# Reading a minibinder's interface with coatomer subunit zeta

A 94-residue minibinder sits against coatomer subunit zeta from Palpitomonas bilix. All structures and binding outcomes here are computed predictions, and none is measured in an assay.

Target sequence: MQCLIVFNEKREVLLQRVYNPLDSMSVQAIWKWLERTGDKCLTNDVCIDRENEKCFAVKGNGSLFCLVCADVSRGTATGIDELSLIQVLDAVLMNVESTIGKGGADRQLAEHHGKICSVIDTLLRDGTIQYVDPPKVEQFAKMRWTE

Starting binder: SNSSSNKATIKIIVRFVKRNLEDPELGEEEGLKVVEKKLKRGPWFSSLKGVKALAKKSKKMKKKAPKEDKKYYQVLIDILEKEIKRKEEEEANQ

The binder's first helix lays I12 against target V46, I48, E82 and I86, and F16 against target D81 and L83. Binder R19 forms a salt bridge with target E82, though it lies near the like-charged R50. From the second helix, K38 pairs with target D81, packs on L83 and hydrogen-bonds to S84. In the binder's loops, S5 hydrogen-bonds to target D45, and W44 rests on target L83 and Q87.

Each variant is built on, and compared with, the incumbent, the best design so far. Substitutions always refer to the binder.

## 1. L26Y+K38T

Problem: Should L26Y+K38T be considered a downgrade from the starting design?

Solution: Yes, a predicted downgrade. The variant has no reliable placement on the target. Loop residue L26 has no stable contact to lose, but threonine is too short and uncharged to copy K38's salt bridge to target D81. That is a plausible cause, though the substitutions are not separated.

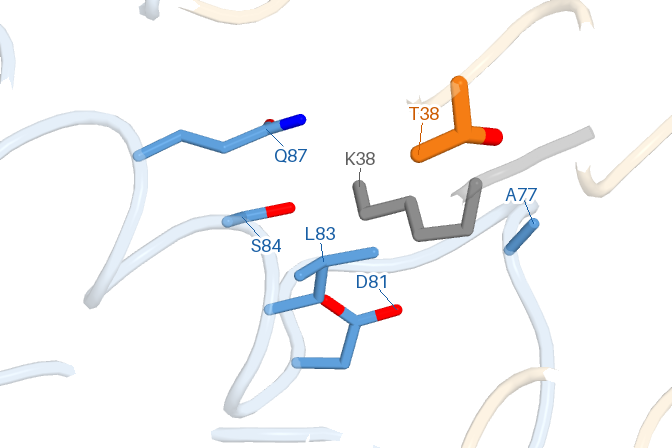
K38T near target D81, L83 and S84, with the old side chain gray, the new one orange and target residues blue. Dashes in these pictures mark polar contacts in a single prediction; only those that persist from model to model count as bonds in the text.

## 2. S3P+K64N

Problem: What happens to affinity when S3P+K64N is introduced?

Solution: Predicted affinity rises sharply. P3 only grazes target K59 and D90, and position 64, in the third helix, stays off the interface. Yet the binder's N-terminal tail engages: the S1 and N2 backbones hydrogen-bond to target E97 and K59 respectively, and S4 packs on target V46. Proline may stiffen the tail into a useful shape, although K64N could contribute. This variant becomes the incumbent.

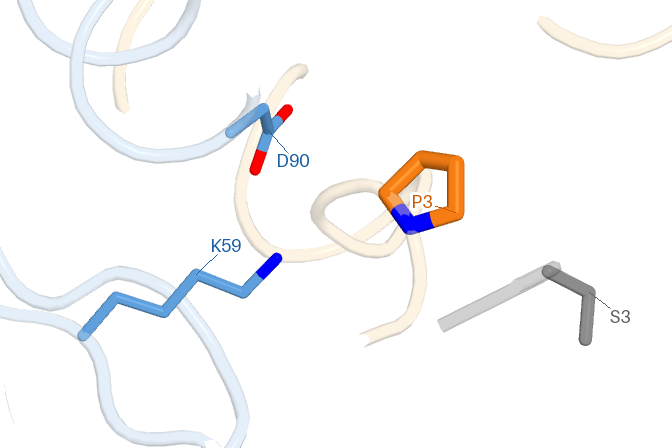
S3P near target K59 and D90, with the old binder laid onto the new pose.

## 3. F16H

Problem: Does F16H enhance binding?

Solution: No, it greatly reduces predicted binding. Histidine keeps phenylalanine's contact with target L83 but loses D81, and the pose shifts. Binder R15 gains a salt bridge to target E82, while the tail loses contacts with target K59, V46 and D90. A polar ring probably suits the greasy L83 poorly.

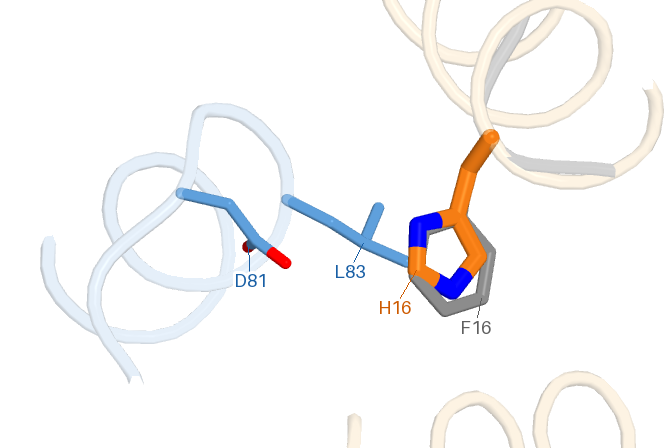
F16H near target D81 and L83, with the old binder laid onto the new pose.

## 4. Y72D

Problem: Is binding with Y72D increased, decreased or unchanged?

Solution: Essentially unchanged, as predicted. Neither residue at this fourth-helix position steadily touches the target. Contacts with target G75 and G79 lapse elsewhere, apparently at little cost. The incumbent stays.

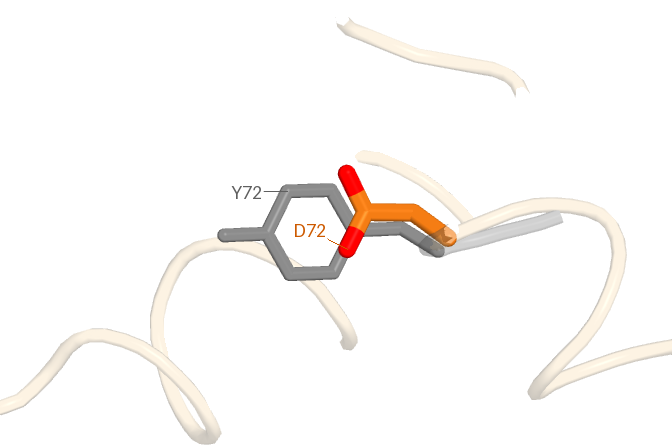
Y72D, with no target residue close enough to draw.

## 5. D23E+K38T

Problem: Does binding get worse or better with D23E+K38T?

Solution: Worse, the prediction says. E23 preserves the loop's salt bridge to target R74. T38, however, merely brushes target D81 and L83, giving up lysine's salt bridge and its hydrogen bonds to target G79 and S84. Both variants carrying K38T fall behind, which casts suspicion on it without isolating it.

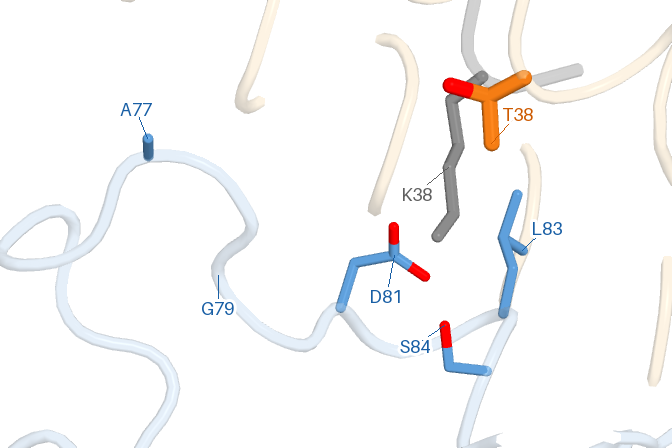
K38T near target G79, D81, L83 and S84.

## 6. D23S

Problem: Should D23S be considered a downgrade from the incumbent?

Solution: No, it is predicted to be a lateral move. Serine drops the salt bridge to target R74, and binder S4 loses its hydrogen bonds to target D90. The R74 pairing therefore seems dispensable. The substitution is not kept.

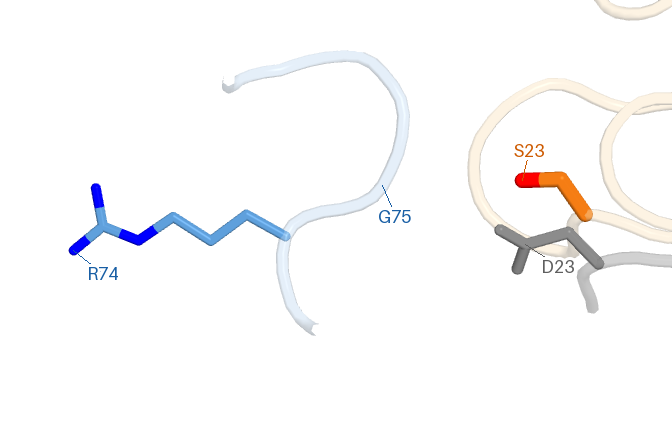
D23S near target R74 and G75.

## 7. P3K+L26T

Problem: What happens to affinity with P3K+L26T?

Solution: Predicted affinity falls. K3 makes no lasting contact, T26 loses leucine's packing on target G75, and tail hydrogen bonds to target E97 and D90 disappear. The G75 contact also lapses harmlessly in variants 4 and 6, so a looser tail is the likelier explanation.

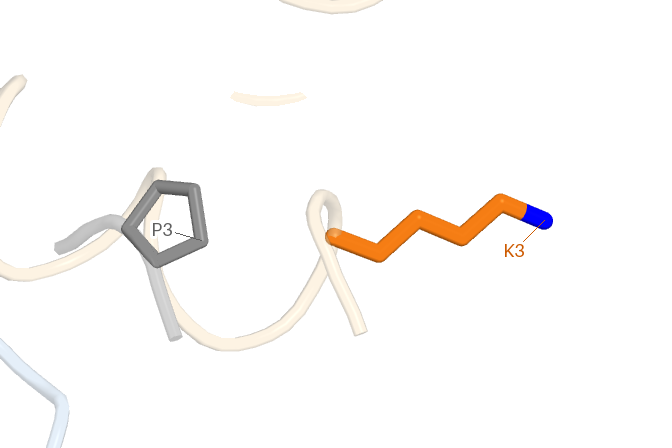
P3K, with the old binder laid onto the new pose and no target residue close enough to draw.

## 8. P3H

Problem: Does P3H enhance binding?

Solution: No, it reduces predicted binding. H3 skims target N44 and K59, and the pose shifts. Binder S4 gains a hydrogen bond to K59, but the tail's backbone bonds to target E97 and D90 go. This single substitution supports keeping proline, probably for its backbone constraint, since it scarcely touches the target.

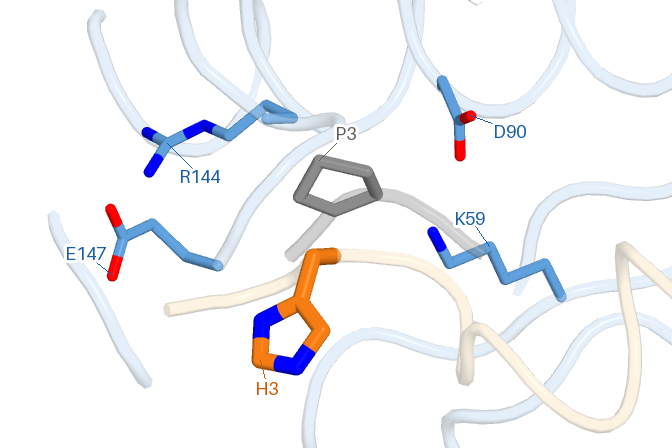
P3H near target K59 and D90.

## 9. P24N+P43Y

Problem: How would you classify binding with P24N+P43Y: increased, decreased or unchanged?

Solution: Predicted binding is decreased. N24 loses proline's faint contact with target R74. Y43 keeps target P134 and trades packing on Q87 for a hydrogen bond to D90, while binder S4 loses its backbone bond to that aspartate. Removing two prolines may loosen the loops, but neither substitution is isolated.

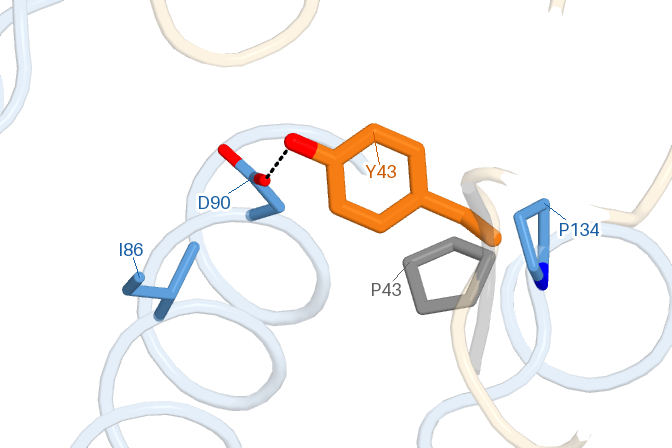
P43Y near target I86, D90 and P134, with the old binder laid onto the new pose.

## 10. K11P

Problem: Is binding worse or better with K11P?

Solution: Much better, by prediction. Position 11, in the first helix, has no steady target contact before or after. Nearby, binder S4 gains a hydrogen bond to target K59, A8 packs on D45 and T9 on I86, although I12 leaves V46. Proline usually disrupts helices, but here it may reshape the helix's beginning to seat these neighbors. K11P joins S3P+K64N in the new incumbent.

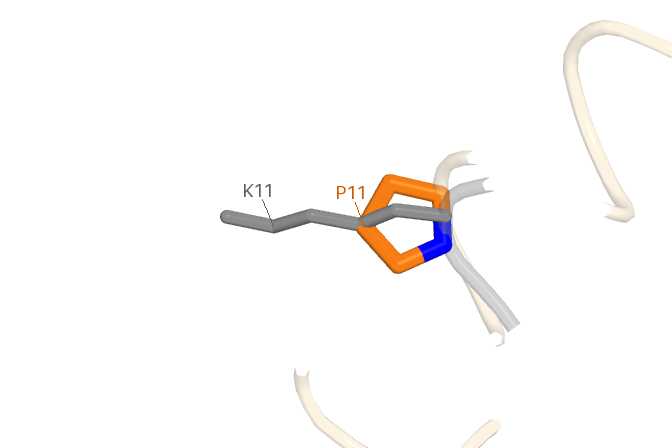
K11P, with no target residue close enough to draw.

## 11. S4N+R15Y

Problem: Is S4N+R15Y a downgrade from the incumbent?

Solution: Yes, a large predicted downgrade. Binder S4 packs on target V46 and hydrogen-bonds to K59 and D90, whereas N4 does none of this. Y15 exchanges arginine's bond to the target I48 backbone for contacts with R50 and E82. Binder S1 and N2 also lose contacts. Asparagine may not fit serine's niche, though R15Y may share responsibility.

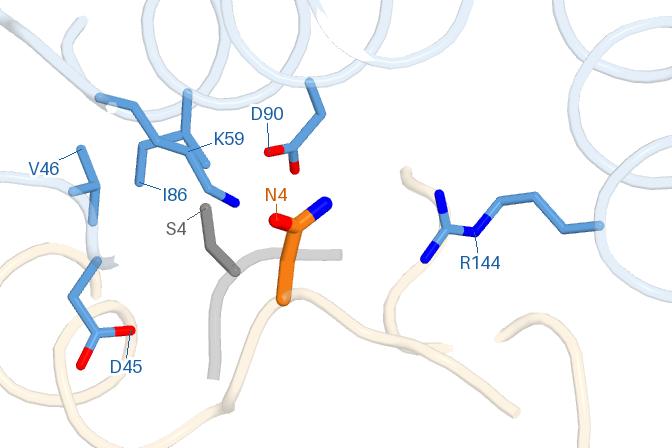
S4N near target V46, K59 and D90.

## 12. P3D+A8H

Problem: What does P3D+A8H do to affinity?

Solution: Predicted affinity falls steeply. D3 has no stable contact, and H8 only brushes target D45 and V46, where alanine packs on D45. The tail loses its hold on target L93, E97 and K59. Lost proline rigidity, added bulk at position 8, or both could explain this.

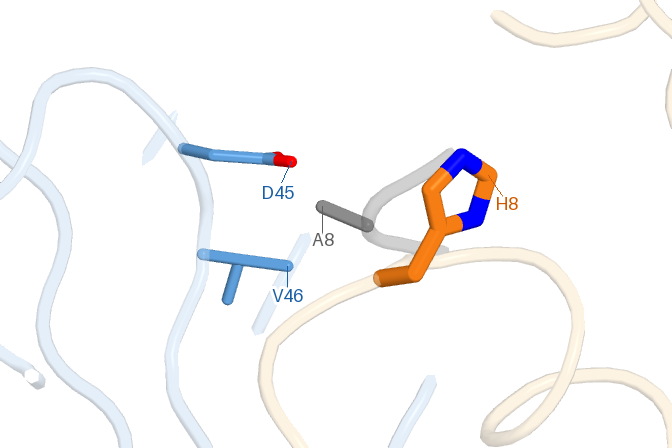
A8H near target D45 and V46.

## 13. S5P+K38R

Problem: Does S5P+K38R enhance binding?

Solution: No, predicted binding is far weaker. Proline lacks serine's hydroxyl and backbone NH, and the hydrogen bonds to target D45 vanish, along with tail contacts to target L93, E97 and K59. R38 retains the salt bridge to target D81 and bonds to Q87 instead of S84. S5P thus looks the likelier cause, though it is not tested alone.

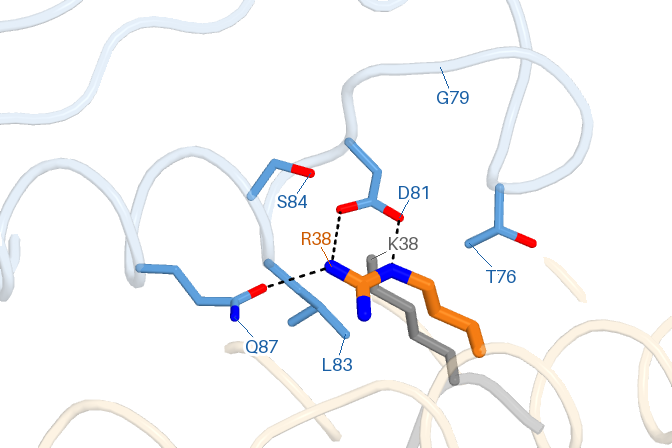
K38R near target T76, D81, L83, S84 and Q87.

## 14. S1K+W44V

Problem: Does S1K+W44V leave binding increased, decreased or unchanged?

Solution: Greatly decreased, in the model. K1 packs on target M94, abandoning serine's contacts with L93 and E97. V44 loses all of tryptophan's packing on target L83, I86 and Q87, presumably for lack of reach, and binder I13 also leaves L83. Either substitution could be costly.

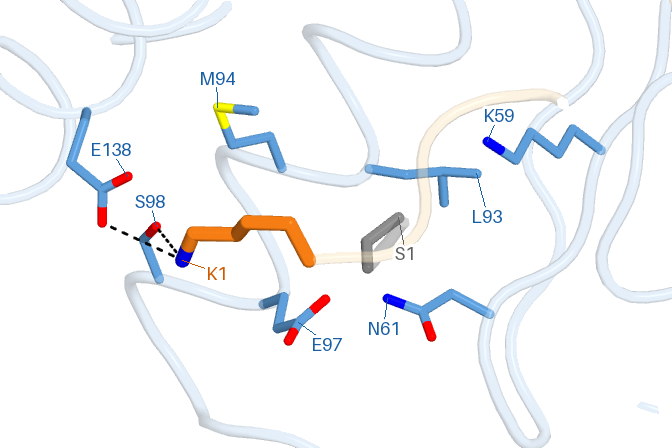
S1K near target L93, M94 and E97.

## 15. F16V

Problem: Does binding get worse or better with F16V?

Solution: Neither, according to the prediction. Valine keeps target L83 and touches E82 in place of D81. Binder K38 loses its contacts with L83 and S84 without evident penalty. Set beside F16H, this suggests that nonpolar character matters more here than an aromatic ring. The incumbent keeps F16.

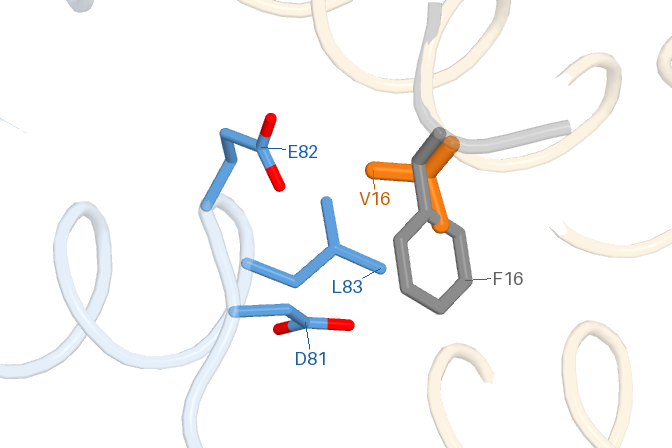
F16V near target D81, E82 and L83.

## 16. K38Q+P43D

Problem: Should K38Q+P43D count as a downgrade?

Solution: Yes, a severe one is predicted. Neutral Q38 still touches target D81 but loses the salt bridge and the contacts with L83 and S84. D43 keeps target P134 but not Q87, and binder S4 loses its bonds to target K59 and D90. Lost charge pairing and an added acid near D90 may both contribute.

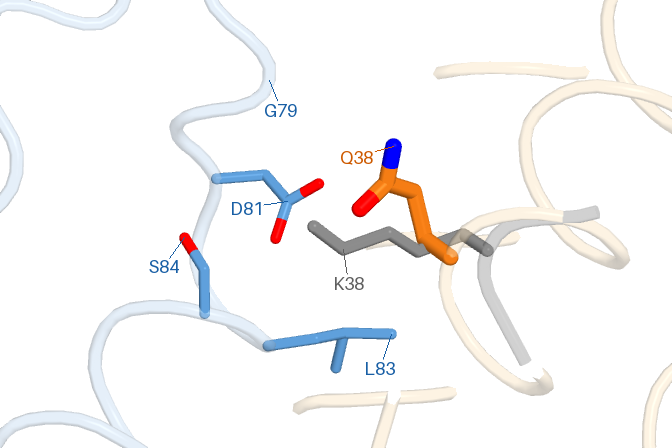
K38Q near target D81, L83 and S84.

## What this target wants

The best design is variant 10, carrying S3P+K11P+K64N. It is predicted to bind far better than the start, with a confidently modelled interface.

Final binder: SNPSSNKATIPIIVRFVKRNLEDPELGEEEGLKVVEKKLKRGPWFSSLKGVKALAKKSKKMKKNAPKEDKKYYQVLIDILEKEIKRKEEEEANQ

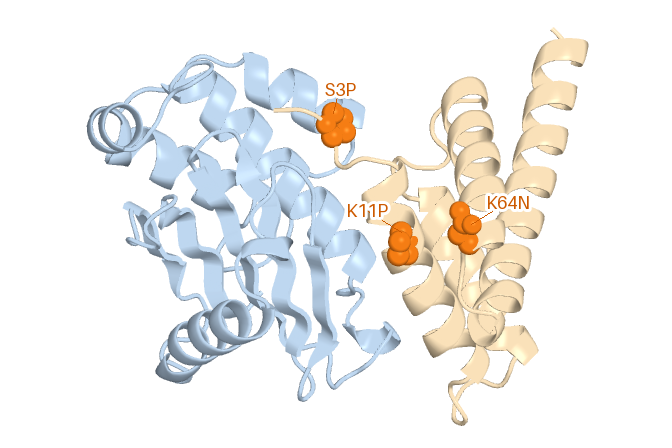
The final complex, with the target pale blue, the binder pale orange and side chains that differ from the start as orange spheres.

The predictions favor nonpolar cover for target L83 and I86, supplied by binder I12, I13, F16 and the large W44. Position 16 tolerates valine but not histidine. They also favor positive partners for the target's acids: binder K38 meets D81 and R19 meets E82. The evidence for K38 comes only from paired substitutions, and R19 is untested.

The favored tail uses small polar residues, with binder S1, N2, S4 and S5 hydrogen-bonding to target E97, K59, D90 and D45, followed by a compact A8. Prolines at binder positions 3 and 11 appear to help by shaping the backbone, and P43 packs on target Q87 and P134.

The predictions argue against replacing P3 and, less certainly, against enlarging positions 4 or 8, putting proline at 5, replacing P43, shrinking W44 or removing the charge at 38. Binder positions 23 and 72 seem to matter little.